A glutamate on a β-strand lies at the heart of this site on Migration and invasion enhancer 1, among other acidic side chains and several arginines. The binder is an antibody Fv. Every structure and every effect on binding described here comes from a predictive model's assessment of the interface, not from measurement.

Target: MENIVKNENINVTPQTRVEIEYCNICNSKPQCLELATIIRERIPDAEVVCRSGRRGSFEVQINDTLVHSKLSSLAFPDYEQVVENVRNAKEGRPVQTVAQQPITECVVQ

Starting Fv: VH: QVQLVQSGAEVKKPGASVKVSCKASGYTFTDHYMHWVRQAPGQGLEWMGYIIALFGEIKYNEKFKGKATMTSDTSASTAYMELSSLRSDDTAVYYCARAKYIRPVAFNYWGQGTTVTVSS VL: DIVMTQSPSTLSASVGDRVTITCKASQSIDDGLAWYQQKPGKAPKLLISDATKLRSGVPSRFSGSGSGTEFTLTISSLQPDDFATYFCQQEYNNIFTFGQGTKLEIK

Co-folded model of the target and the binder:
């Protein structure tokens, strides 16, 4: 007689939205598609959109909350921490700025 | 729900200054652009500039450099616009409007407007 | 320095009419265009972003089309609530410009 699962999940939102802006000139679309694939695999009902935008960008928003800015940090985000924030948002918990990762290729900032 | 509430109407004499406030609620204030837009009586919309607290970045339409000063108070989730050396042609409704950090093309939420009247 | 030219300046129409409002940019802005509706004494209301993307809660009789330099707002069957002034607005390099507006009046 355990109803714990229902009570712990009562704050599930209908849709978690992830918007990722990337720099097309910097050839950062592959990084966006890789991150989108990871998010969709781990959280299948998340809506993930990759959009080209500003030069030097790799900006990640979850439900309109900015969790990473390459324009500000000069680095790509830690993908696992992005996934954790998507899970938190889906479950009604706060999201936070994620850790950076080293740049995997030389691109202009 | 997202809401932008502006300070009340102001009547000023030429040469004075005025400071209009725009209090935001229902979202993380620092992560979004706040724009200012003016509308003179019977006229169209005119973009004045934006402020975004995340970077401490402010951009002015060249027309309003020296006339307008934009600031914000992140602890109060409030944007301000001060107009100096007022003239009668500064008579207008002044709107604050929010744009998203990603895709800042569109202004998706607007304040109710603040009427500033400059008369002698 | 992008000039947005909106036409017509005034449009008279009847309920049920199909109306089209045009905005022309002096240079390519890709899909960086938004449409707003404004009623007297009220703040503008966003209808369409990114040239074609209808905002949630906006009736489906509103549609946007175009890219590059020419953009249109279409109302497929005009309703009484649609009599208002319409503005287009562009963004290029973090500079924002509005069209001069189109006043849609009841005939």
């Amino acid at each position: 007689m355990e109803n714990i699962v229902k009570n712990e999940n009562i704050n599930v939102t209908p849709q978690t939205r992830v918007e990722i802006e990337y720099c097309n000139i910097c050839n950062s679309k592959p990084q966006c598609l890789e991150l989108a694939t990871i998010i969709r695999e781990r959280i299948p009902d998340a809506e993930v959109v990759c959009r080209s935008g500003r030069r030097g960008s790799f900006e990640v928003q979850i439900n309109d909350t900015l969790v990473h800015s390459k324009l500000s940090s000069l680095a790509f985000p830690d993908y696992e921490q992005v996934v954790e924030n998507v899970r938190n948002a889906k479950e009604g918990r706060p999201v936070q700025t994620v850790a950076q990762q080293p740049i995997t290729e030389c691109v202009v900032q | 729900q997202v809401q932008l509430v502006q300070s009340g109407a102001e009547v000023k004499k030429p040469g004075a200054s005025v400071k209009v406030s725009c209090k935001a609620s229902g979202y993380t204030f620092t992560d979004h652009y706040m724009h200012w837009v003016r509308q003179a009586p019977g006229q169209g919309l005119e973009w004045m500039g934006y402020i975004i607290a995340l970077f401490g970045e402010i951009k002015y339409n060249e027309k309003f450099k020296g006339k307008a000063t934009m600031t914000s108070d992140t602890s109060a989730s409030t944007a301000y616009m001060e107009l100096s050396s007022l003239r009668s042609d500064d008579t207008a409704v002044y709107y604050c409007a929010r744009a998203k950090y990603i895709r800042p093309v569109a202004f998706n939420y607007w304040g109710q407007g603040t009427t500033v009247t400059v008369s002698s | 320095d992008i000039v947005m030219t909106q036409s017509p300046s005034t449009l008279s129409a009847s309920v049920g009419d199909r109306v089209t409002i045009t905005c022309k940019a002096s240079q390519s802005i890709d899909d960086g265009l938004a449409w707003y509706q404004q009623k007297p004494g009220k703040a503008p209301k966003l209808l369409i972003s990114d040239a074609t993307k209808l905002r949630s809660g906006v009736p489906s009789r509103f549609s946007g089309s175009g890219s590059g330099t020419e953009f249109t707002l279409t109302i497929s069957s005009l309703q009484p609530d649609d009599f208002a002034t319409y503005f287009c607005q562009q963004e290029y390099n973090n500079i924002f410009t509005f069209g001069q507006g189109t006043k849609l009046e009841i005939k």

Numbering runs sequentially along each chain. Binder residues are marked VH or VL, and unmarked residues belong to the target. Initially, CDR-H3 covers that glutamate, Glu59, and its neighbours, while CDR-H1 and CDR-H2 reach Arg54, Leu66 and Ser72. Each step mutates the incumbent, the best design so far, and is carried forward only if it ranks better.

Step 1 combines VH Ile102→Arg with VL Lys53→Gln, and predicted binding is weaker. The CDR-H3 isoleucine rests against Glu19, Glu21, Glu59 and Gln61. Arginine matches their overall charge but may fit the space poorly, although either mutation could be responsible.

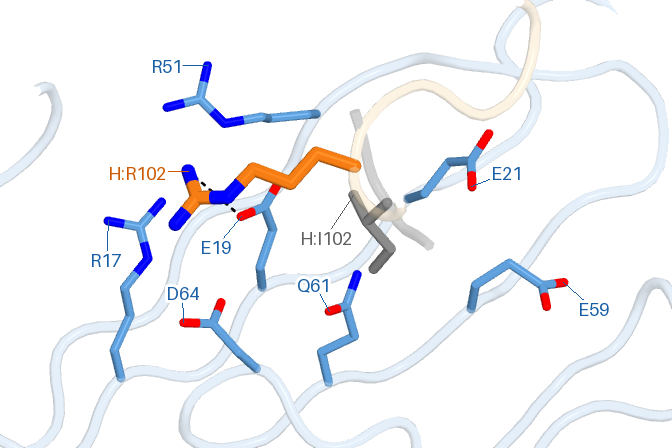
VH Ile102→Arg near Glu19, Glu21, Glu59 and Gln61, with the old side chain gray, the new one orange and target residues blue. Each close-up shows one of several predicted models, with close polar atoms joined by dashes; the discussion ignores those that don't recur across predictions.

Step 2, VH Phe55→His with VH Tyr101→Phe, ranks worse. The CDR-H2 phenylalanine lies against Ser72, and the CDR-H3 tyrosine hydrogen-bonds to Glu59 and Ser69. Losing the tyrosine hydroxyl is a plausible cost, but the variant cannot be placed reliably.

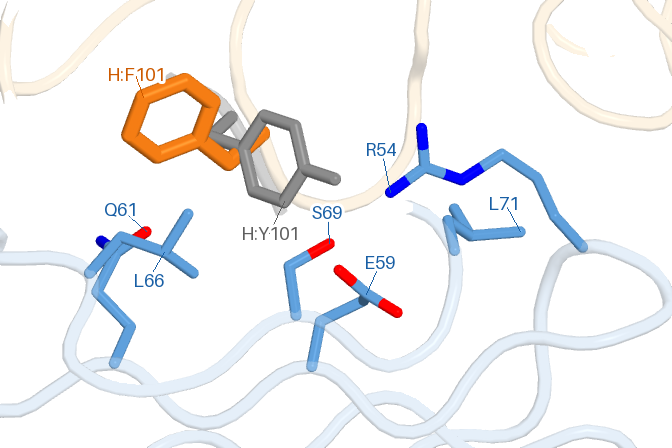
VH Tyr101→Phe beside Arg54, Glu59, Leu66 and Ser69.

With VH Leu54→Met and VH Ile102→Asn in step 3, predicted affinity is lower. The CDR-H2 leucine only grazes Leu66, so suspicion falls on replacing the well-packed isoleucine with a polar amide.

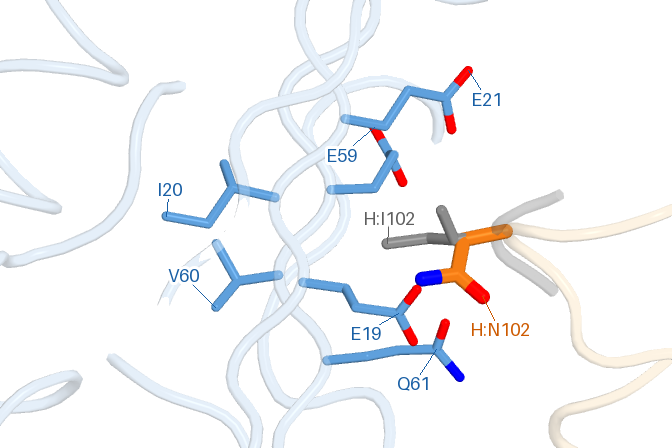
VH Ile102→Asn, overlaid on the earlier pose, near Glu19, Glu59 and Gln61.

Step 4 pairs VH His32→Asn with VH Tyr33→Asp in CDR-H1 and is predicted to be deleterious. The histidine hardly meets Asp64, whereas the tyrosine hydrogen-bonds to Arg54. Aspartate offers a complementary charge but may be too short to reach.

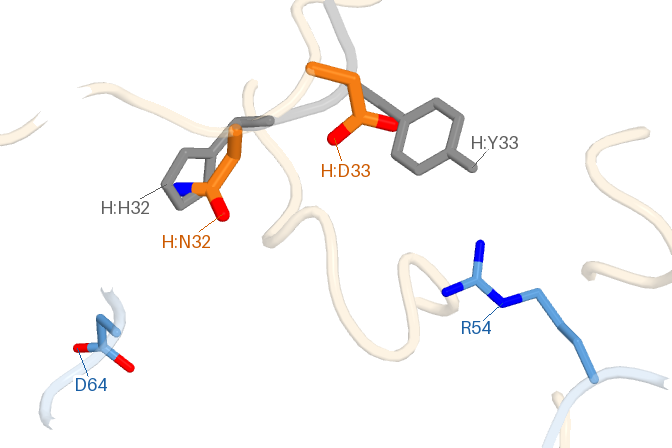
VH Tyr33→Asp and VH His32→Asn with Arg54 and Asp64.

VH Tyr101→Trp and VH Arg103→Ile, in step 5, make the Fv less likely to bind, by the model. Isoleucine removes a positive charge that packs against Arg51, but the bulky indole probably cannot reproduce the tyrosine's bonds to Glu59 and Ser69. The two effects are not separated.

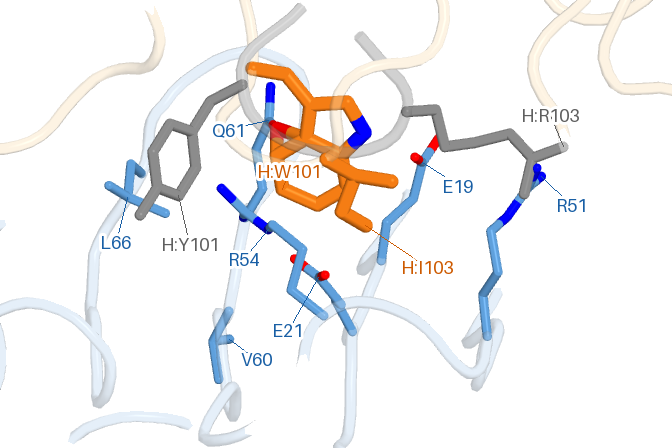
VH Tyr101→Trp and VH Arg103→Ile near Arg51, Arg54 and Leu66.

Step 6 makes VL Lys53→Arg alone, and predicted binding is stronger. The CDR-L2 lysine sits near the like-charged Arg51. Arginine instead forms a salt bridge with Glu47 and lies against Arg17. Flat guanidinium groups can stack despite their shared charge, which may help here. This variant becomes the incumbent.

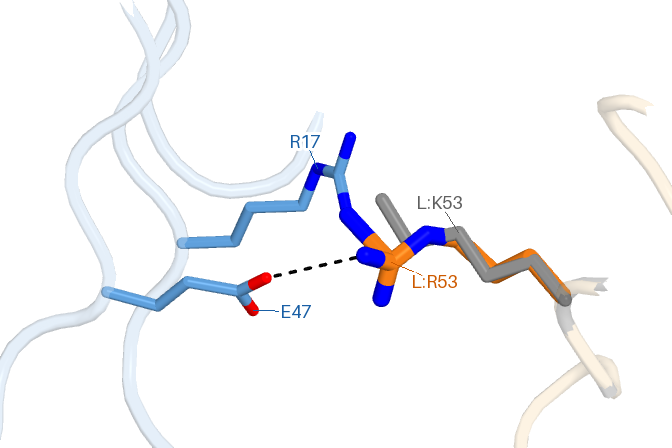
VL Lys53→Arg with Arg17 and Glu47, the old binder overlaid on the new pose.

Step 7, VH Arg98→Gly, ranks far worse. The arginine merely brushes Asp64, so contacts do not explain the loss. It sits at the base of CDR-H3, where a flexible glycine may leave the loop unsupported.

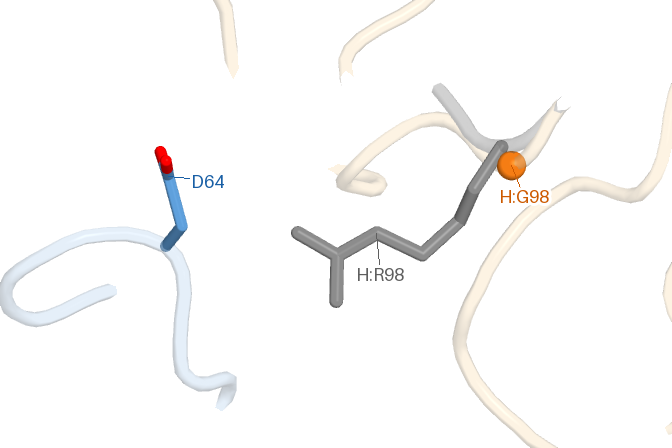
VH Arg98→Gly, overlaid on the earlier pose, near Asp64.

VH Ile102→Asn returns alone in step 8, and predicted affinity is much lower. This substitution is therefore sufficient to do harm. Glutamate and glutamine have hydrocarbon stems beneath their polar tips, and isoleucine probably covers those of Glu19, Glu21, Glu59 and Gln61 better than asparagine can.

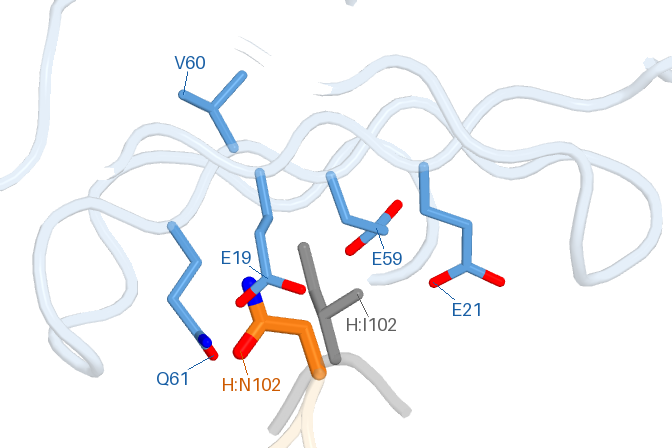
VH Ile102→Asn on the earlier pose, among Glu19, Glu21, Glu59 and Gln61.

In step 9, VH Ile102→Arg with VL Arg53→His gives much weaker predicted binding. The pair puts at risk both the isoleucine's central packing and the salt bridge to Glu47, which a shorter, mostly neutral histidine is unlikely to keep.

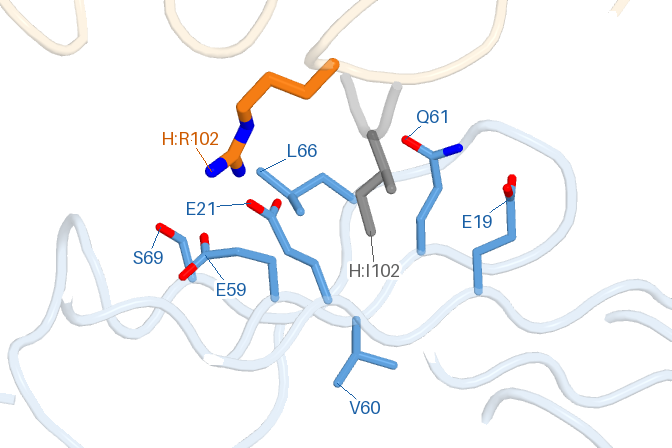
VH Ile102→Arg on the earlier pose, near Glu59, Gln61 and Leu66.

Step 10 joins VH Tyr101→Phe to VL Asp50→Tyr and is predicted to be strongly deleterious. The hydroxyl serving Glu59 and Ser69 is again removed, while CDR-L2 trades a small acid at the fringe of Arg17 and Arg51 for a large ring. Either could contribute.

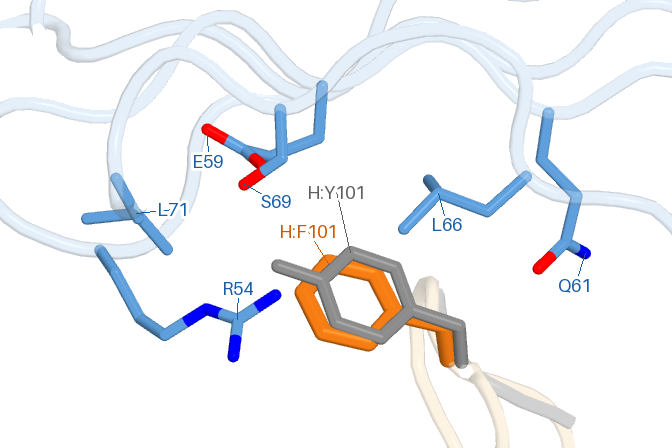
VH Tyr101→Phe with Glu59, Leu66 and Ser69.

VH Tyr33→Trp with VH Arg98→His ranks worse in step 11. Tryptophan stays aromatic but lacks the hydroxyl suited to bonding with Arg54, and histidine may support CDR-H3 less well. Without a dependable model of the complex, both explanations are tentative.

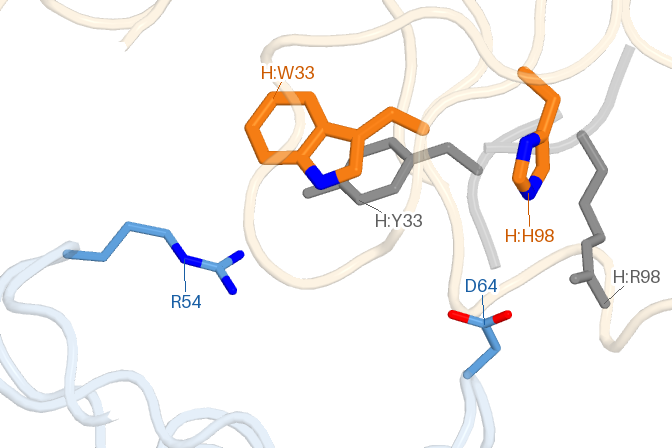
VH Tyr33→Trp and VH Arg98→His with Arg54 and Asp64.

Step 12 isolates VH Tyr33→Asp, and predicted affinity is far lower. An opposite charge does not make up for the tyrosine that hydrogen-bonds to Arg54, suggesting that the ring's reach or bulk matters more.

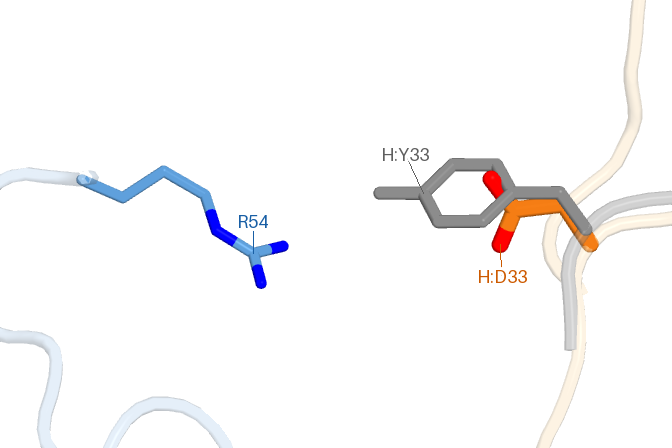
VH Tyr33→Asp, overlaid on the earlier pose, near Arg54.

After VH Asp31→Ile and VH Phe55→Glu in step 13, the Fv is much less likely to bind, by the model. In the incumbent, the aspartate touches Leu66 and the phenylalanine leans on Leu71. Isoleucine seems a reasonable neighbour for leucine, so the carboxylate beside Leu71 is the likelier, though unproven, liability.

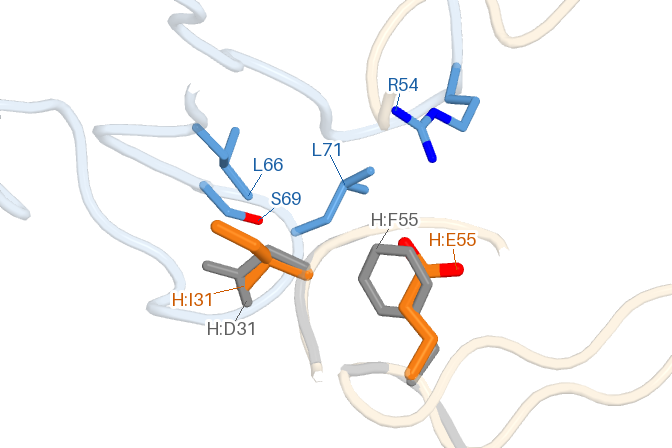
VH Phe55→Glu and VH Asp31→Ile on the earlier pose, with Leu66 and Leu71.

Step 14 combines VH His32→Asn with VH Phe55→Leu and is predicted to be beneficial. Leucine nestles against both Leu71 and Ser72, where phenylalanine meets only Leu71, and VH Tyr101 regains packing against Arg54. Asparagine gives up a marginal touch on Asp64 and makes no lasting contact, though it could act indirectly. Both mutations enter the incumbent.

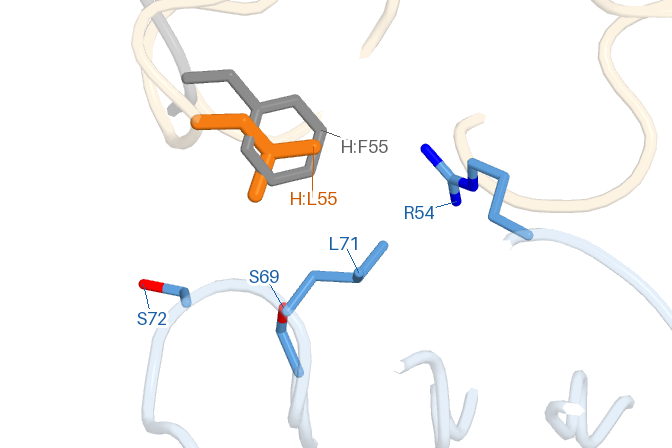
VH Phe55→Leu beside Leu71 and Ser72.

With VH Leu55→Arg and VH Arg103→Tyr in step 15, predicted binding is far weaker. Tyrosine removes a like charge near Arg51, but a long cation is probably a poor replacement for the leucine against Leu71 and Ser72.

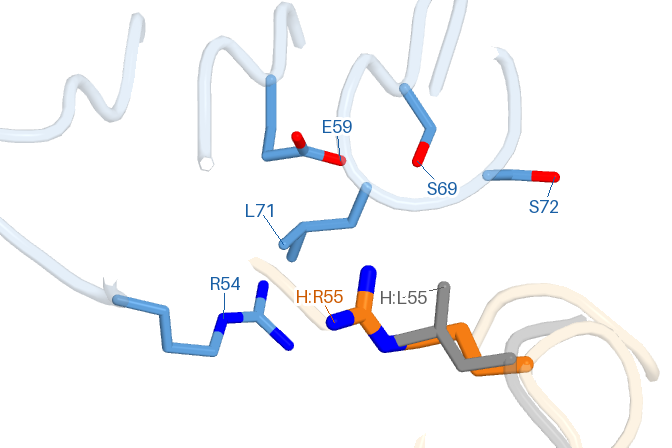
VH Leu55→Arg on the earlier pose, near Arg54, Leu71 and Ser72.

Step 16, VH Leu55→Ile with VH Arg103→Glu, ranks much worse. Isoleucine branches closer to the backbone and may fit Leu71 and Ser72 differently. Glutamate could attract Arg51, but it also brings negative charge toward an acidic surface. No trustworthy complex emerges to settle the cause.

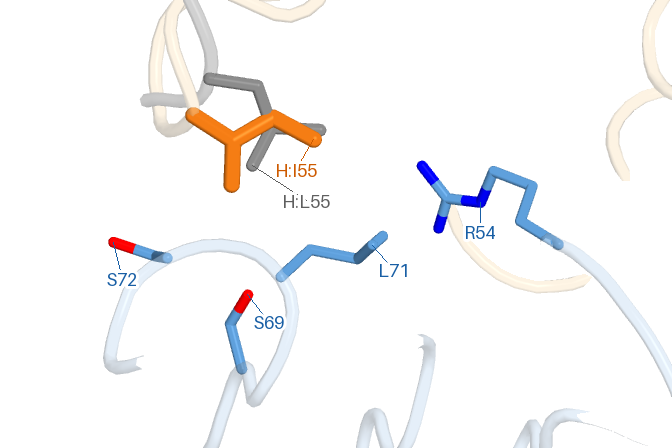
VH Leu55→Ile beside Leu71 and Ser72.

Step 17 introduces VH Ala99→Ser and VH Lys100→Arg into CDR-H3, and predicted affinity is higher. Arginine keeps the lysine's salt bridges to Glu19 and Asp64, adds a hydrogen bond to Gln61 and no longer crowds Arg17, although VH Ile102 loses its backbone bond to Gln61. Neither alanine nor serine steadily touches the target, so the broader guanidinium group is the likelier contributor. Both mutations are kept.

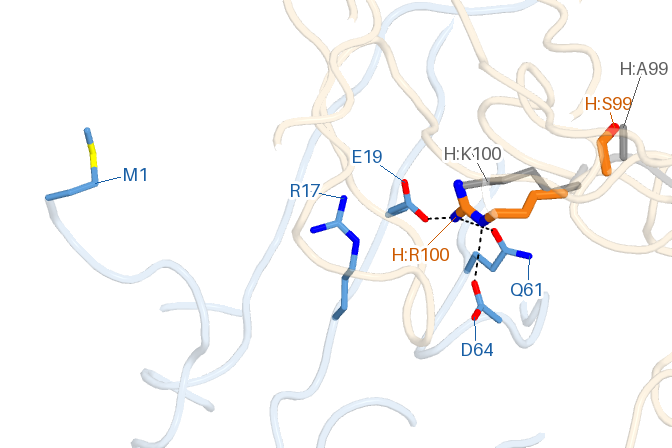
VH Lys100→Arg and VH Ala99→Ser with Arg17, Glu19, Gln61 and Asp64.

In step 18, VH Ile52→Leu ranks better and joins the incumbent. Either side chain only skims Arg54, so this CDR-H2 mutation probably acts by adjusting neighbouring loops. VH Tyr101 and VH Ile102 gain backbone hydrogen bonds to Gln61, and VL Arg53 again lies against Arg17. In exchange, VH Tyr101 loses its bond to Ser69 and its backbone bond to Arg54.

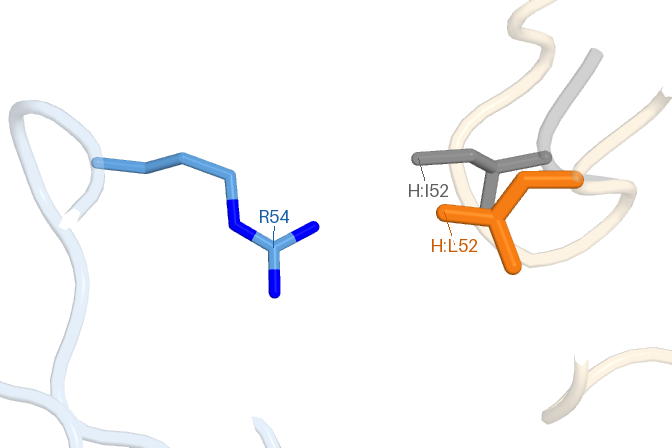
VH Ile52→Leu near Arg54.

This incumbent is the best design of the series. It ranks far better than the start, and its interface is predicted with confidence. It carries VH His32→Asn, Ile52→Leu, Phe55→Leu, Ala99→Ser and Lys100→Arg, together with VL Lys53→Arg.

Final Fv: VH: QVQLVQSGAEVKKPGASVKVSCKASGYTFTDNYMHWVRQAPGQGLEWMGYILALLGEIKYNEKFKGKATMTSDTSASTAYMELSSLRSDDTAVYYCARSRYIRPVAFNYWGQGTTVTVSS VL: DIVMTQSPSTLSASVGDRVTITCKASQSIDDGLAWYQQKPGKAPKLLISDATRLRSGVPSRFSGSGSGTEFTLTISSLQPDDFATYFCQQEYNNIFTFGQGTKLEIK

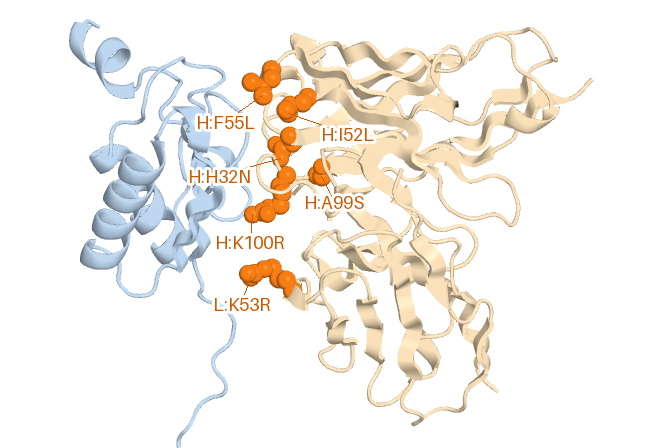
The final complex, with the target pale blue, the binder pale orange and side chains that differ from the start as orange spheres.

Against this target, the predictions favor an interface carried by CDR-H3. VH Arg100 supplies a cation between Glu19 and Asp64. VH Tyr101 packs against Arg54 and Leu66 and offers its hydroxyl to Glu59, while VH Ile102 lays a nonpolar side chain over the glutamates and Gln61. Around this core, they favor tyrosine at VH 33 for Arg54, leucine at VH 55 for Leu71 and Ser72, and arginine at VL 53 beside Arg17. VH Leu52 and VH Arg98 are preferred despite making little contact.

The predictions argue against choosing residues by charge alone. Aspartate at VH 33 ranks worse by itself, as do asparagine at VH 102 and glycine at VH 98. Arginine at VH 102, a charge at VH 55 and replacements for VH Tyr101 or VH Arg103 also seem best avoided, though that evidence comes only from paired mutations.